# Replacements in a minibinder against a Neptunomonas monooxygenase

The target is antibiotic biosynthesis monooxygenase from Neptunomonas.

Target sequence: MLHLVATITAKPGQRQQVLDALLDIRDDVLAEAGCYQYLPTIDMADTVARQAAQRMDTITLLEQWESLDHLEEHFQTAHLKAFQQTVEPWLESVSLQLLQPAVV

Starting binder sequence: SEEERERVRREIRELRDLGVRQLREARERAETSEVRHLIAIQMQFFFFQVGIIMGRLGGLEEYEAEVEEMREEMVEEAEELLEEEARRQ

Modelled complex:
Amino acid sequence: MLHLVATITAKPGQRQQVLDALLDIRDDVLAEAGCYQYLPTIDMADTVARQAAQRMDTITLLEQWESLDHLEEHFQTAHLKAFQQTVEPWLESVSLQLLQPAVV
Amino acid sequence: SEEERERVRREIRELRDLGVRQLREARERAETSEVRHLIAIQMQFFFFQVGIIMGRLGGLEEYEAEVEEMREEMVEEAEELLEEEARRQ
């Protein structure tokens, strides 16, 4: 089981368009073999004293994949490639962190 | 502006350097069967990041040669790492 955190920073005023595009493909991604989670999130308002400042242009996309093979296949899907082309003009940056469980 | 152009070139170089480092780290840490998958994933993500930079600049004829050279360098690095991995077996 692999975890992937995508930190997506949109240009000012464009986060909602990126969110809408993510939601448009979410069902297709969840139907892919080996996909266990595909969840766009945004920062909560500053309601927790120890939370870092709210990032107004950020989407944190939470993903779970069964294997690197399945993740590679995800990156080759037509719906992800179309999504990437659609959102490129709205984005400032994207970073990925591939994570494994720190069990034991 | 010239300042903005230099900032863009610096971002392109930093992205290339990061991509190369991540490819080499993936090779060093993964089992042989995983290295190919990690390289493919890194290459896909790298090209997505290039697309974001090009979209941010709103038309990049001025940088097309630099971007193409960078793409070729990344492909060559990925191929070299796969060849080195085959020799480690």
């Amino acid at each position: 089981m692999l975890h992937l955190v995508a930190t997506i920073t949109a240009k000012p005023g464009q986060r909602q368009q990126v969110l809408d595009a993510l939601l448009d493909i979410r069902d297709d991604v969840l139907a892919e073999a080996g996909c266990y989670q595909y969840l766009p999130t945004i920062d909560m308002a500053d309601t927790v004293a120890r939370q870092a400042a709210q990032r107004m242009d950020t989407i944190t996309l939470l993903e779970q994949w069964e294997s690197l093979d399945h993740l590679e296949e995800h990156f080759q899907t037509a719906h992800l490639k179309a999504f990437q082309q659609t959102v490129e003009p709205w984005l400032e940056s994207v970073s990925l962190q591939l994570l494994q469980p720190a069990v034991v | 502006s010239e300042e903005e152009r230099e900032r863009v070139r610096r971002e392109i170089r930093e992205l290339r350097d990061l991509g190369v480092r991540q490819l080499r780290e993936a090779r060093e840490r993964a089992e042989t069967s995983e290295v190919r998958h990690l390289i493919a994933i890194q290459m896909q993500f790298f090209f997505f990041q290039v697309g974001i930079i090009m979209g941010r600049l709103g038309g990049l004829e001025e940088y097309e040669a630099e971007v193409e050279e960078m793409r070729e360098e990344m492909v060559e690095e990925a191929e070299e790492l796969l060849e080195e991995e085959a020799r480690r077996q």

All structures here are computed, and whether a replacement helps, harms or preserves binding is likewise a prediction, not a measurement.

Variant 1. Introduced into the starting binder, which is the first template, arginine 56 to phenylalanine is a predicted setback for binding. From a binder loop, Arg56 lies against the target's Lys11, forms a salt bridge with its Glu92 and hydrogen bonds to the Glu92 backbone. The variant has no reliably modelled bound position, so its contacts are unknown. Phenylalanine has neither a charge nor a side-chain hydrogen-bond donor, and is probably a poor match for this polar spot.

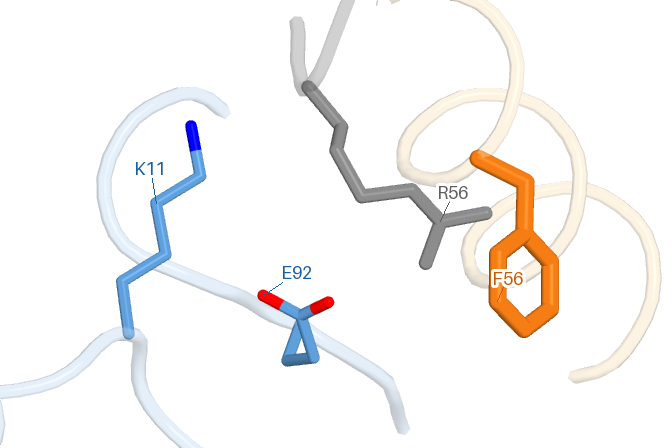
Arginine 56 to phenylalanine, laid onto the template's pose near target Lys11 and Glu92, with the old side chain gray, the new one orange and target residues blue. In every panel, a dashed line is a polar contact in that particular model; the text counts only contacts that most of the models share.

Variant 2. The pair glutamine 49 to lysine and isoleucine 52 to arginine is predicted to lower affinity. Both sit on the binder's second helix, where Gln49 only grazes target Val94 and Ile52 rests on target Leu91, Ser93 and Val94. The variant cannot be placed on the target with confidence. Putting two positive charges beside a largely nonpolar patch may be costly, though neither replacement is tested alone.

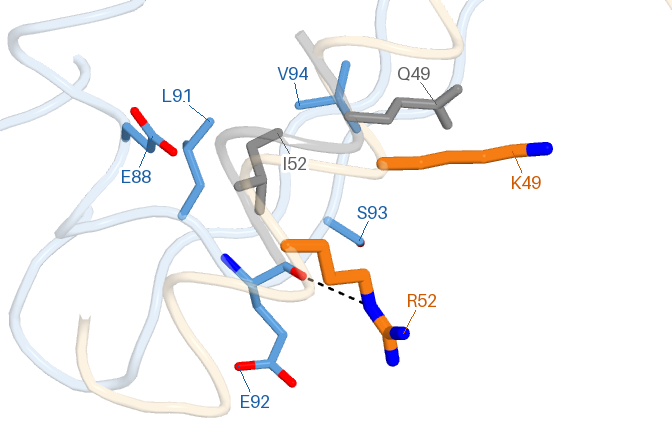
Glutamine 49 to lysine and isoleucine 52 to arginine, with target Glu88, Leu91, Glu92, Ser93 and Val94.

Variant 3. In terms of predicted binding, isoleucine 41 to methionine with phenylalanine 48 to leucine is a step backward from the template. On the second helix, Ile41 packs against target Leu71, Glu72 and Phe75, while Phe48 spans target Gln84, Val87, Glu88, Leu91 and Val94. No dependable complex emerges. Both new side chains are hydrophobic, so shape may be the issue: methionine is more flexible than isoleucine, and leucine lacks the broad face of a ring.

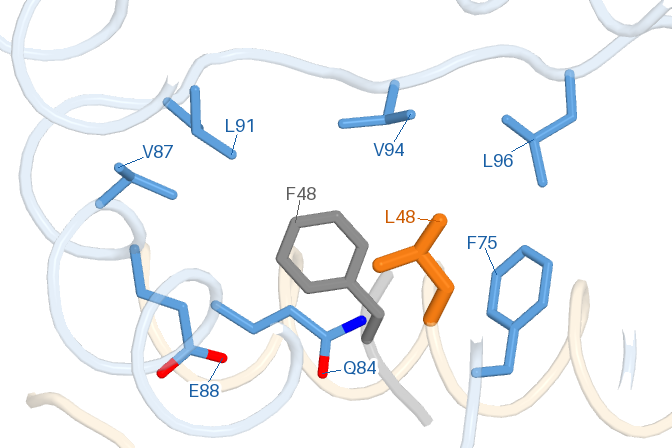
Phenylalanine 48 to leucine, with target residues including Gln84, Val87, Glu88, Leu91 and Val94.

Variant 4. Following glutamine's replacement of phenylalanine 45 and asparagine's replacement of arginine 56, predicted binding is about the same. Phe45, on the second helix, covers target Val94, Ser95 and Leu96, whereas Gln45 touches only Leu96. Asn56 gives up the links to target Glu92 but hydrogen bonds to target Lys11. Elsewhere, binder Ile52, Leu60 and Glu64 pick up contacts with target Glu92, Glu88 and Gln85, respectively, which may offset the losses. Neither the ring at 45 nor the salt bridge at 56 appears indispensable. The template stays as it is.

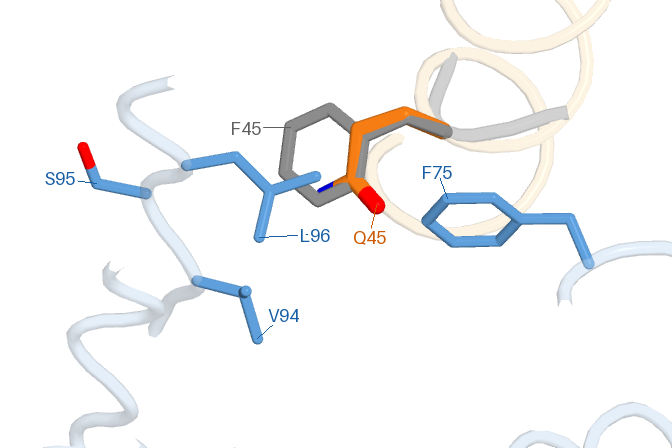
Phenylalanine 45 to glutamine, with target Phe75, Val94, Ser95 and Leu96.

Variant 5. Next to the template, the variant with phenylalanine 48 to glutamine and glutamine 49 to tryptophan is expected to bind worse. Its position on the target is uncertain. A polar amide replaces the ring that covered target Val87, Leu91 and Val94, and a bulky ring arrives where Gln49 just brushed Val94. Lost hydrophobic packing, crowding or both could be responsible.

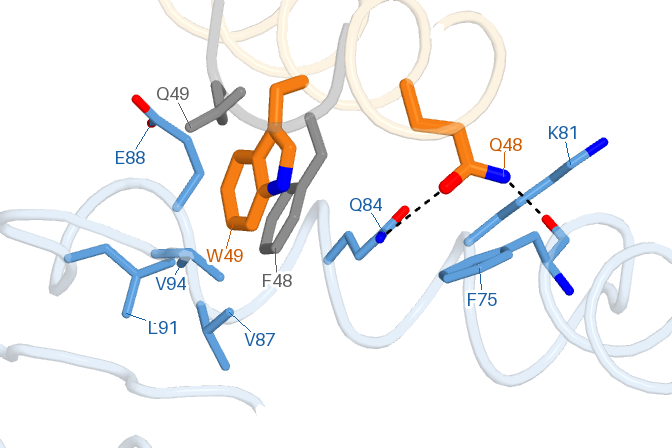
Phenylalanine 48 to glutamine and glutamine 49 to tryptophan, with target residues including Gln84, Val87, Glu88, Leu91 and Val94.

Variant 6. What glutamine 44 to lysine with phenylalanine 45 to methionine does to predicted binding is weaken it. In the template, Gln44 on the second helix leans on target Phe75, and Phe45 lies along the target strand from Val94 to Leu96. The modelling finds no convincing arrangement for the variant. Since variant 4 manages without the ring at 45, the new positive charge at 44 is a plausible suspect, but the two effects cannot be separated.

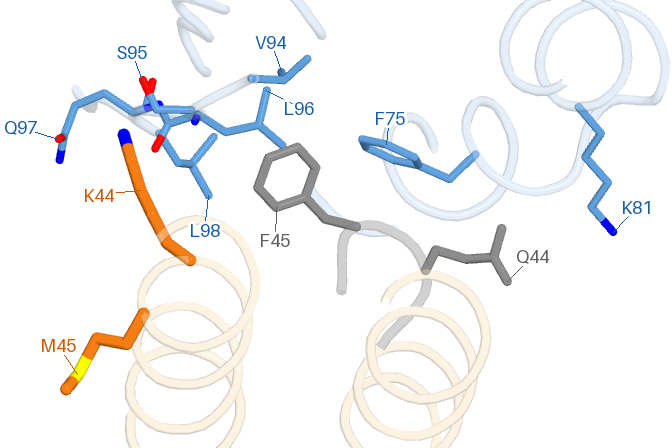
Glutamine 44 to lysine and phenylalanine 45 to methionine, laid onto the template's pose, with target residues including Phe75, Lys81, Val94, Ser95 and Leu96.

Variant 7. Introduced together, glutamate 34 to isoleucine and histidine 37 to tyrosine are a computed setback for binding. Both original residues, early in the second helix, touch target Leu68. His37 also contacts target Asp69 and hydrogen bonds to target Glu72. The variant's binding mode is unresolved. The longer tyrosine may be unable to reproduce histidine's hydrogen bond, and the loss of charge at 34 could also matter.

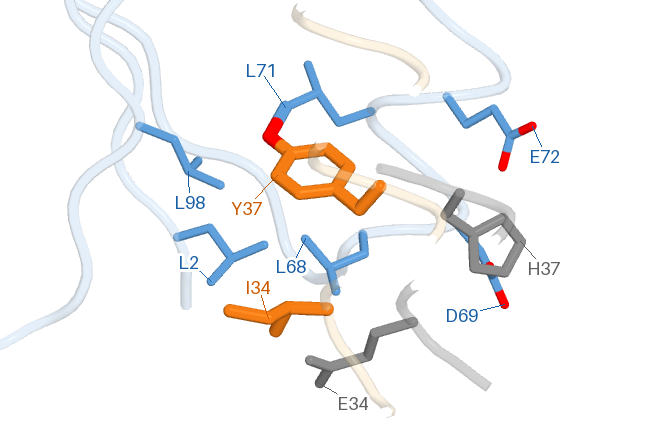
Glutamate 34 to isoleucine and histidine 37 to tyrosine, with target residues including Leu68, Asp69, Leu71 and Glu72.

Variant 8. The combination of leucine 38 to valine and phenylalanine 45 to serine is classed by the prediction as affinity-lowering. Leu38, also on the second helix, packs against target Leu68, and Phe45 against target Val94, Ser95 and Leu96. No trustworthy complex is obtained. Both replacements shorten the side chain, so they may leave gaps over the two target leucines.

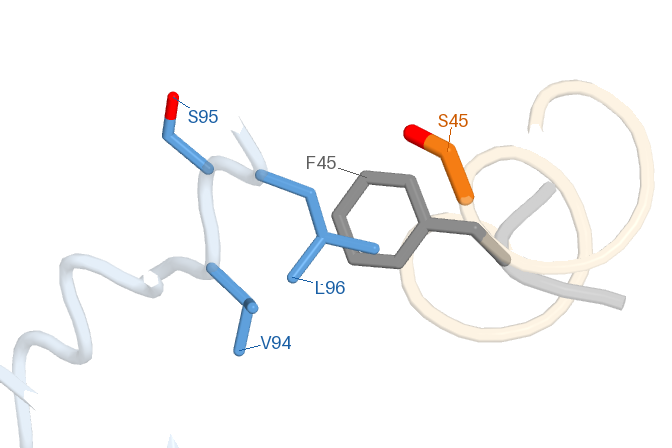
Phenylalanine 45 to serine, with target Val94, Ser95 and Leu96.

Variant 9. In terms of modelled binding, phenylalanine 48 to tryptophan with glycine 55 to asparagine is an improvement over the template. Trp48 keeps the contacts with target Gln84, Glu88, Leu91 and Val94, and trades Val87 for Phe83. Late in the second helix, Gly55 hardly reaches target Lys11, whereas Asn55 hydrogen bonds to target Glu88 and packs against Glu88 and Pro89. An aromatic ring still covers the hydrophobic patch and an amide now engages its polar rim, so either could contribute. Both replacements enter the template.

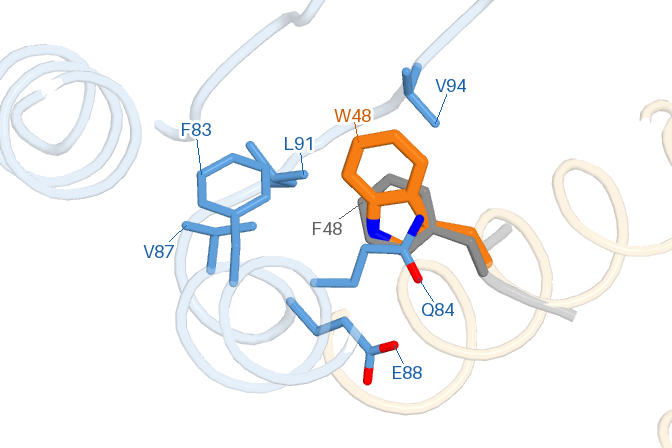
Phenylalanine 48 to tryptophan, with target Phe83, Gln84, Val87, Glu88, Leu91 and Val94.

Variant 10. With arginine 36 to tryptophan and isoleucine 41 to valine, predicted binding to the target is reduced. Arg36, on the second helix, has no lasting target contact, while Ile41 sits against target Leu71, Glu72 and Phe75. The variant does not settle into a credible pose. Valine is one carbon shorter and may underfill that site. Together with variant 3, this hints that position 41 is sensitive to shape, although a second replacement is present both times.

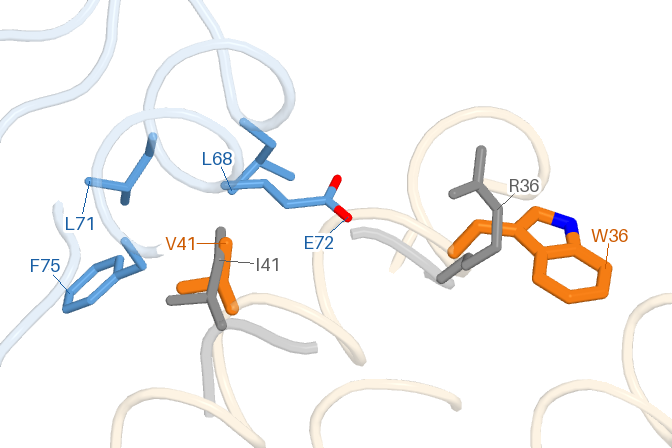
Arginine 36 to tryptophan and isoleucine 41 to valine, with target Leu68, Leu71, Glu72 and Phe75.

Variant 11. Next to the template, the glutamine 42 to isoleucine variant is predicted to bind the target better. This second-helix position makes no persistent target contact with either side chain, so contacts do not explain the gain. A hydrophobic residue might improve packing within the binder, but that is conjecture. Ile42 is carried forward.

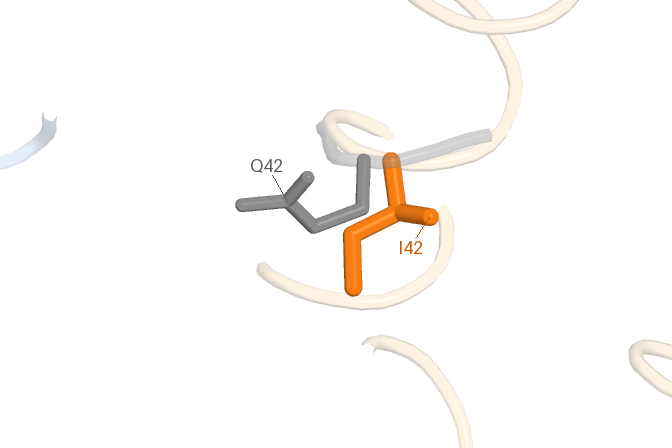
Glutamine 42 to isoleucine, with no target residue near enough to be drawn.

Variant 12. What glycine 51 to proline does to computed binding is weaken it greatly. Gly51 lies within the second helix and only skims target Glu88. The variant cannot be positioned reliably. Proline lacks the backbone amide hydrogen that a helix needs, so it probably distorts the segment presenting binder Trp48, Ile52 and Asn55.

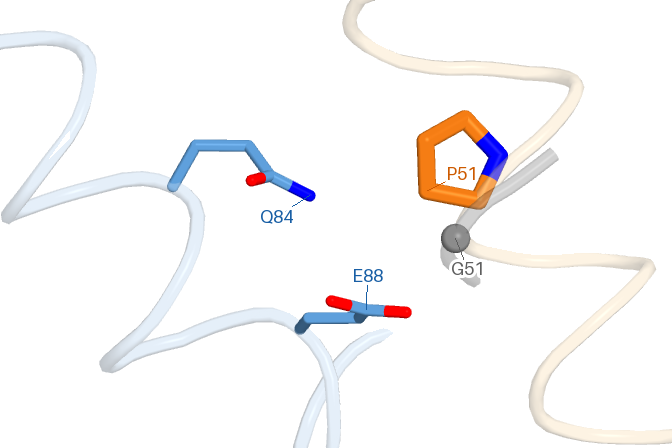
Glycine 51 to proline, with target Gln84 and Glu88.

Variant 13. Introduced into this binder, glutamate 31 to proline and leucine 57 to glycine are a predicted improvement for binding. Both lie in loops, on either side of the second helix, and neither holds a target contact before or after. The backbone of binder Asn55, however, gains a hydrogen bond to target Lys11. Proline restricts a loop and glycine permits unusual backbone angles, so the pair may help seat the helix indirectly. Both join the template.

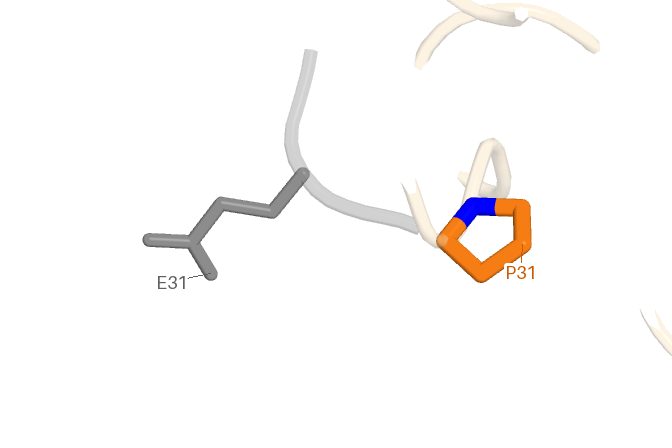
Glutamate 31 to proline, with the earlier binder laid onto the new pose and no target residue near enough to be drawn.

Variant 14. The pair arginine 27 to lysine and leucine 38 to alanine is predicted to lower affinity sharply. On the first helix, Arg27 has a marginal contact with target Glu72, which Lys27 does not keep. Leu38 packs against target Leu68, but Ala38 scarcely reaches it. Binder His37 gains packing against Glu72, evidently without making up the difference. Lost hydrophobic cover on Leu68 is the likelier cause and would fit variant 8, though it is not isolated.

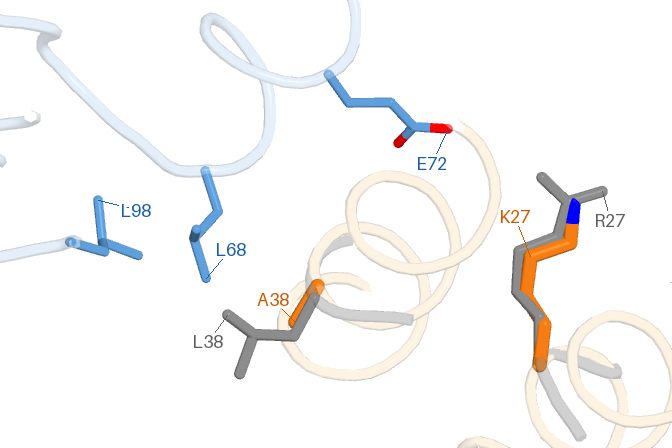
Arginine 27 to lysine and leucine 38 to alanine, with target Leu68, Glu72 and Leu98.

Variant 15. In terms of expected binding, glutamine 44 to glutamate with phenylalanine 45 to leucine is an advance on the template. Glu44 keeps the packing against target Phe75 and adds a hydrogen bond to target Gln76 and a salt bridge with target Lys81. Leu45 retains target Leu96 but lets go of Val94 and Ser95, while binder Ile52 gains contacts with target Glu88 and Glu92. Charge pairing with Lys81 is an attractive explanation, and would also account for the result with Lys44 in variant 6, but position 45 changes in both cases. Both replacements are kept.

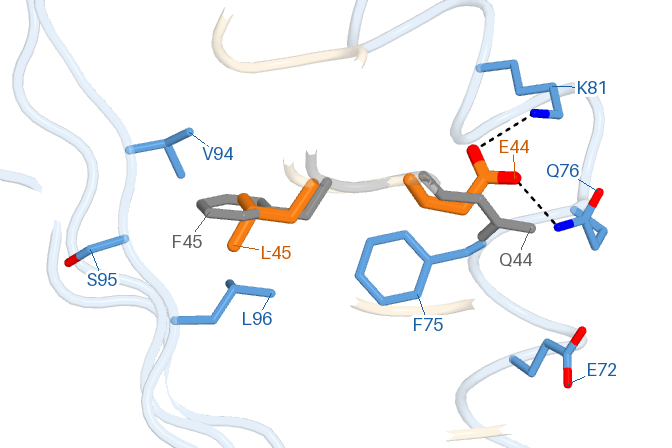
Glutamine 44 to glutamate and phenylalanine 45 to leucine, with target residues including Phe75, Gln76, Lys81 and Leu96.

Variant 16. Following tryptophan 48 to phenylalanine and glutamate 69 to arginine, modelled binding is essentially unaltered. Phe48 regains target Val87 and gives up Phe83, and binder Ile52 loses its contact with target Glu88. Position 69, on the binder's third helix, has no sustained target contact in either form. Either aromatic ring seems to serve at 48, which cautions against crediting tryptophan alone for variant 9. The template retains Trp48 and Glu69.

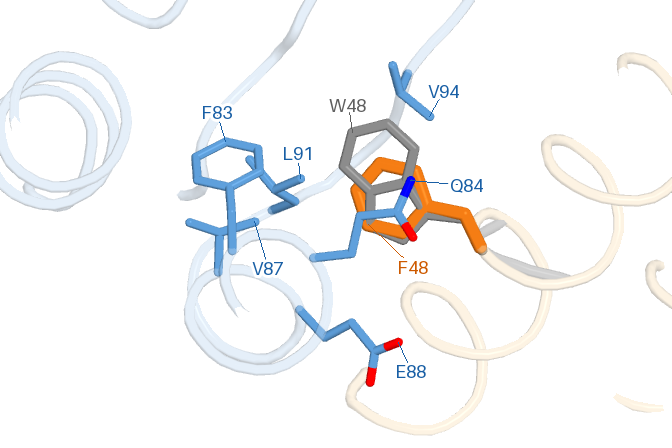
Tryptophan 48 to phenylalanine, with target Phe83, Gln84, Val87, Glu88, Leu91 and Val94.

Variant 17. Next to the template, the variant with histidine 37 to glutamate and leucine 38 to threonine is predicted to bind far worse. It yields no well-defined complex. His37 touches target Asp69 and hydrogen bonds to target Glu72, so a glutamate here would probably be repelled by both. Threonine is smaller and more polar than leucine, and would offer target Leu68 less hydrophobic surface. Either or both may drive the loss.

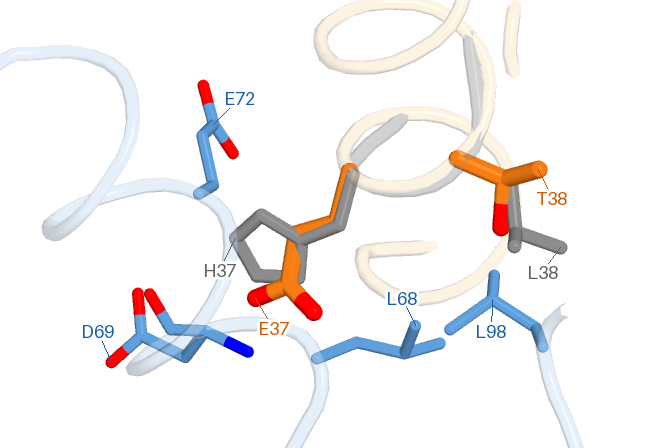
Histidine 37 to glutamate and leucine 38 to threonine, laid onto the template's pose, with target Leu68, Asp69, Glu72 and Leu98.

Variant 18. What leucine 38 to isoleucine with arginine 56 to lysine does to predicted binding is leave it much as it is. Ile38 still packs against target Leu68. Lys56 preserves the salt bridge with target Glu92, though not the hydrogen bond to its backbone. Conserving hydrophobic bulk at 38 and positive charge at 56 appears to be enough. Neither replacement is adopted.

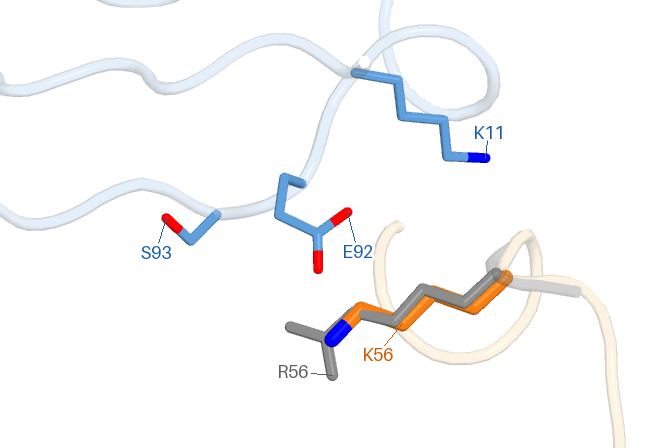
Arginine 56 to lysine, with target Lys11, Glu92 and Ser93.

The best design overall is variant 15, which has a confidently modelled interface and is predicted to bind far better than the starting binder. Its accumulated replacements are Pro31, Ile42, Glu44, Leu45, Trp48, Asn55 and Gly57.

Final binder sequence: SEEERERVRREIRELRDLGVRQLREARERAPTSEVRHLIAIIMELFFWQVGIIMNRGGGLEEYEAEVEEMREEMVEEAEELLEEEARRQ

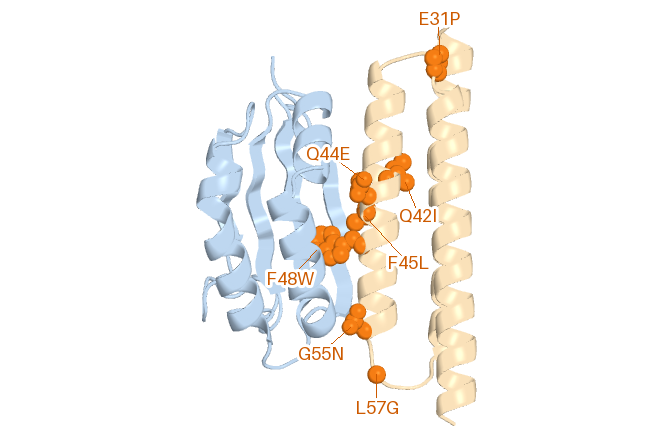
The whole final complex, with the target pale blue, the binder pale orange and the side chains that differ from the start as orange spheres.

For this target, the predictions favor one continuous binder helix with hydrophobic side chains on its contact face, although most individual preferences are inferred from paired replacements. Binder position 38 suits leucine or isoleucine against target Leu68, and position 41 suits isoleucine against target Leu71 and Phe75. Position 48 calls for an aromatic ring, phenylalanine or tryptophan, over target Leu91 and Val94, with Ile52 alongside it. Position 45 is more permissive, with phenylalanine, leucine and glutamine all reaching target Leu96.

Around this core, the predictions favor polar partners matched to the target's charges: binder His37 for target Glu72, Glu44 for Gln76 and Lys81, and Asn55 near Glu88, Pro89 and Lys11. Position 56 suits arginine or lysine for target Glu92, with asparagine also tolerated in one pairing. Away from the interface, they favor binder Ile42 and the loop pair Pro31 and Gly57.

The models argue against proline at binder position 51 within the helix and against phenylalanine at 56. Less directly, they disfavor small side chains at 38, serine at 45, nonaromatic residues at 48, a negative charge at 37, and positive charges at 44 or at 49 and 52 together.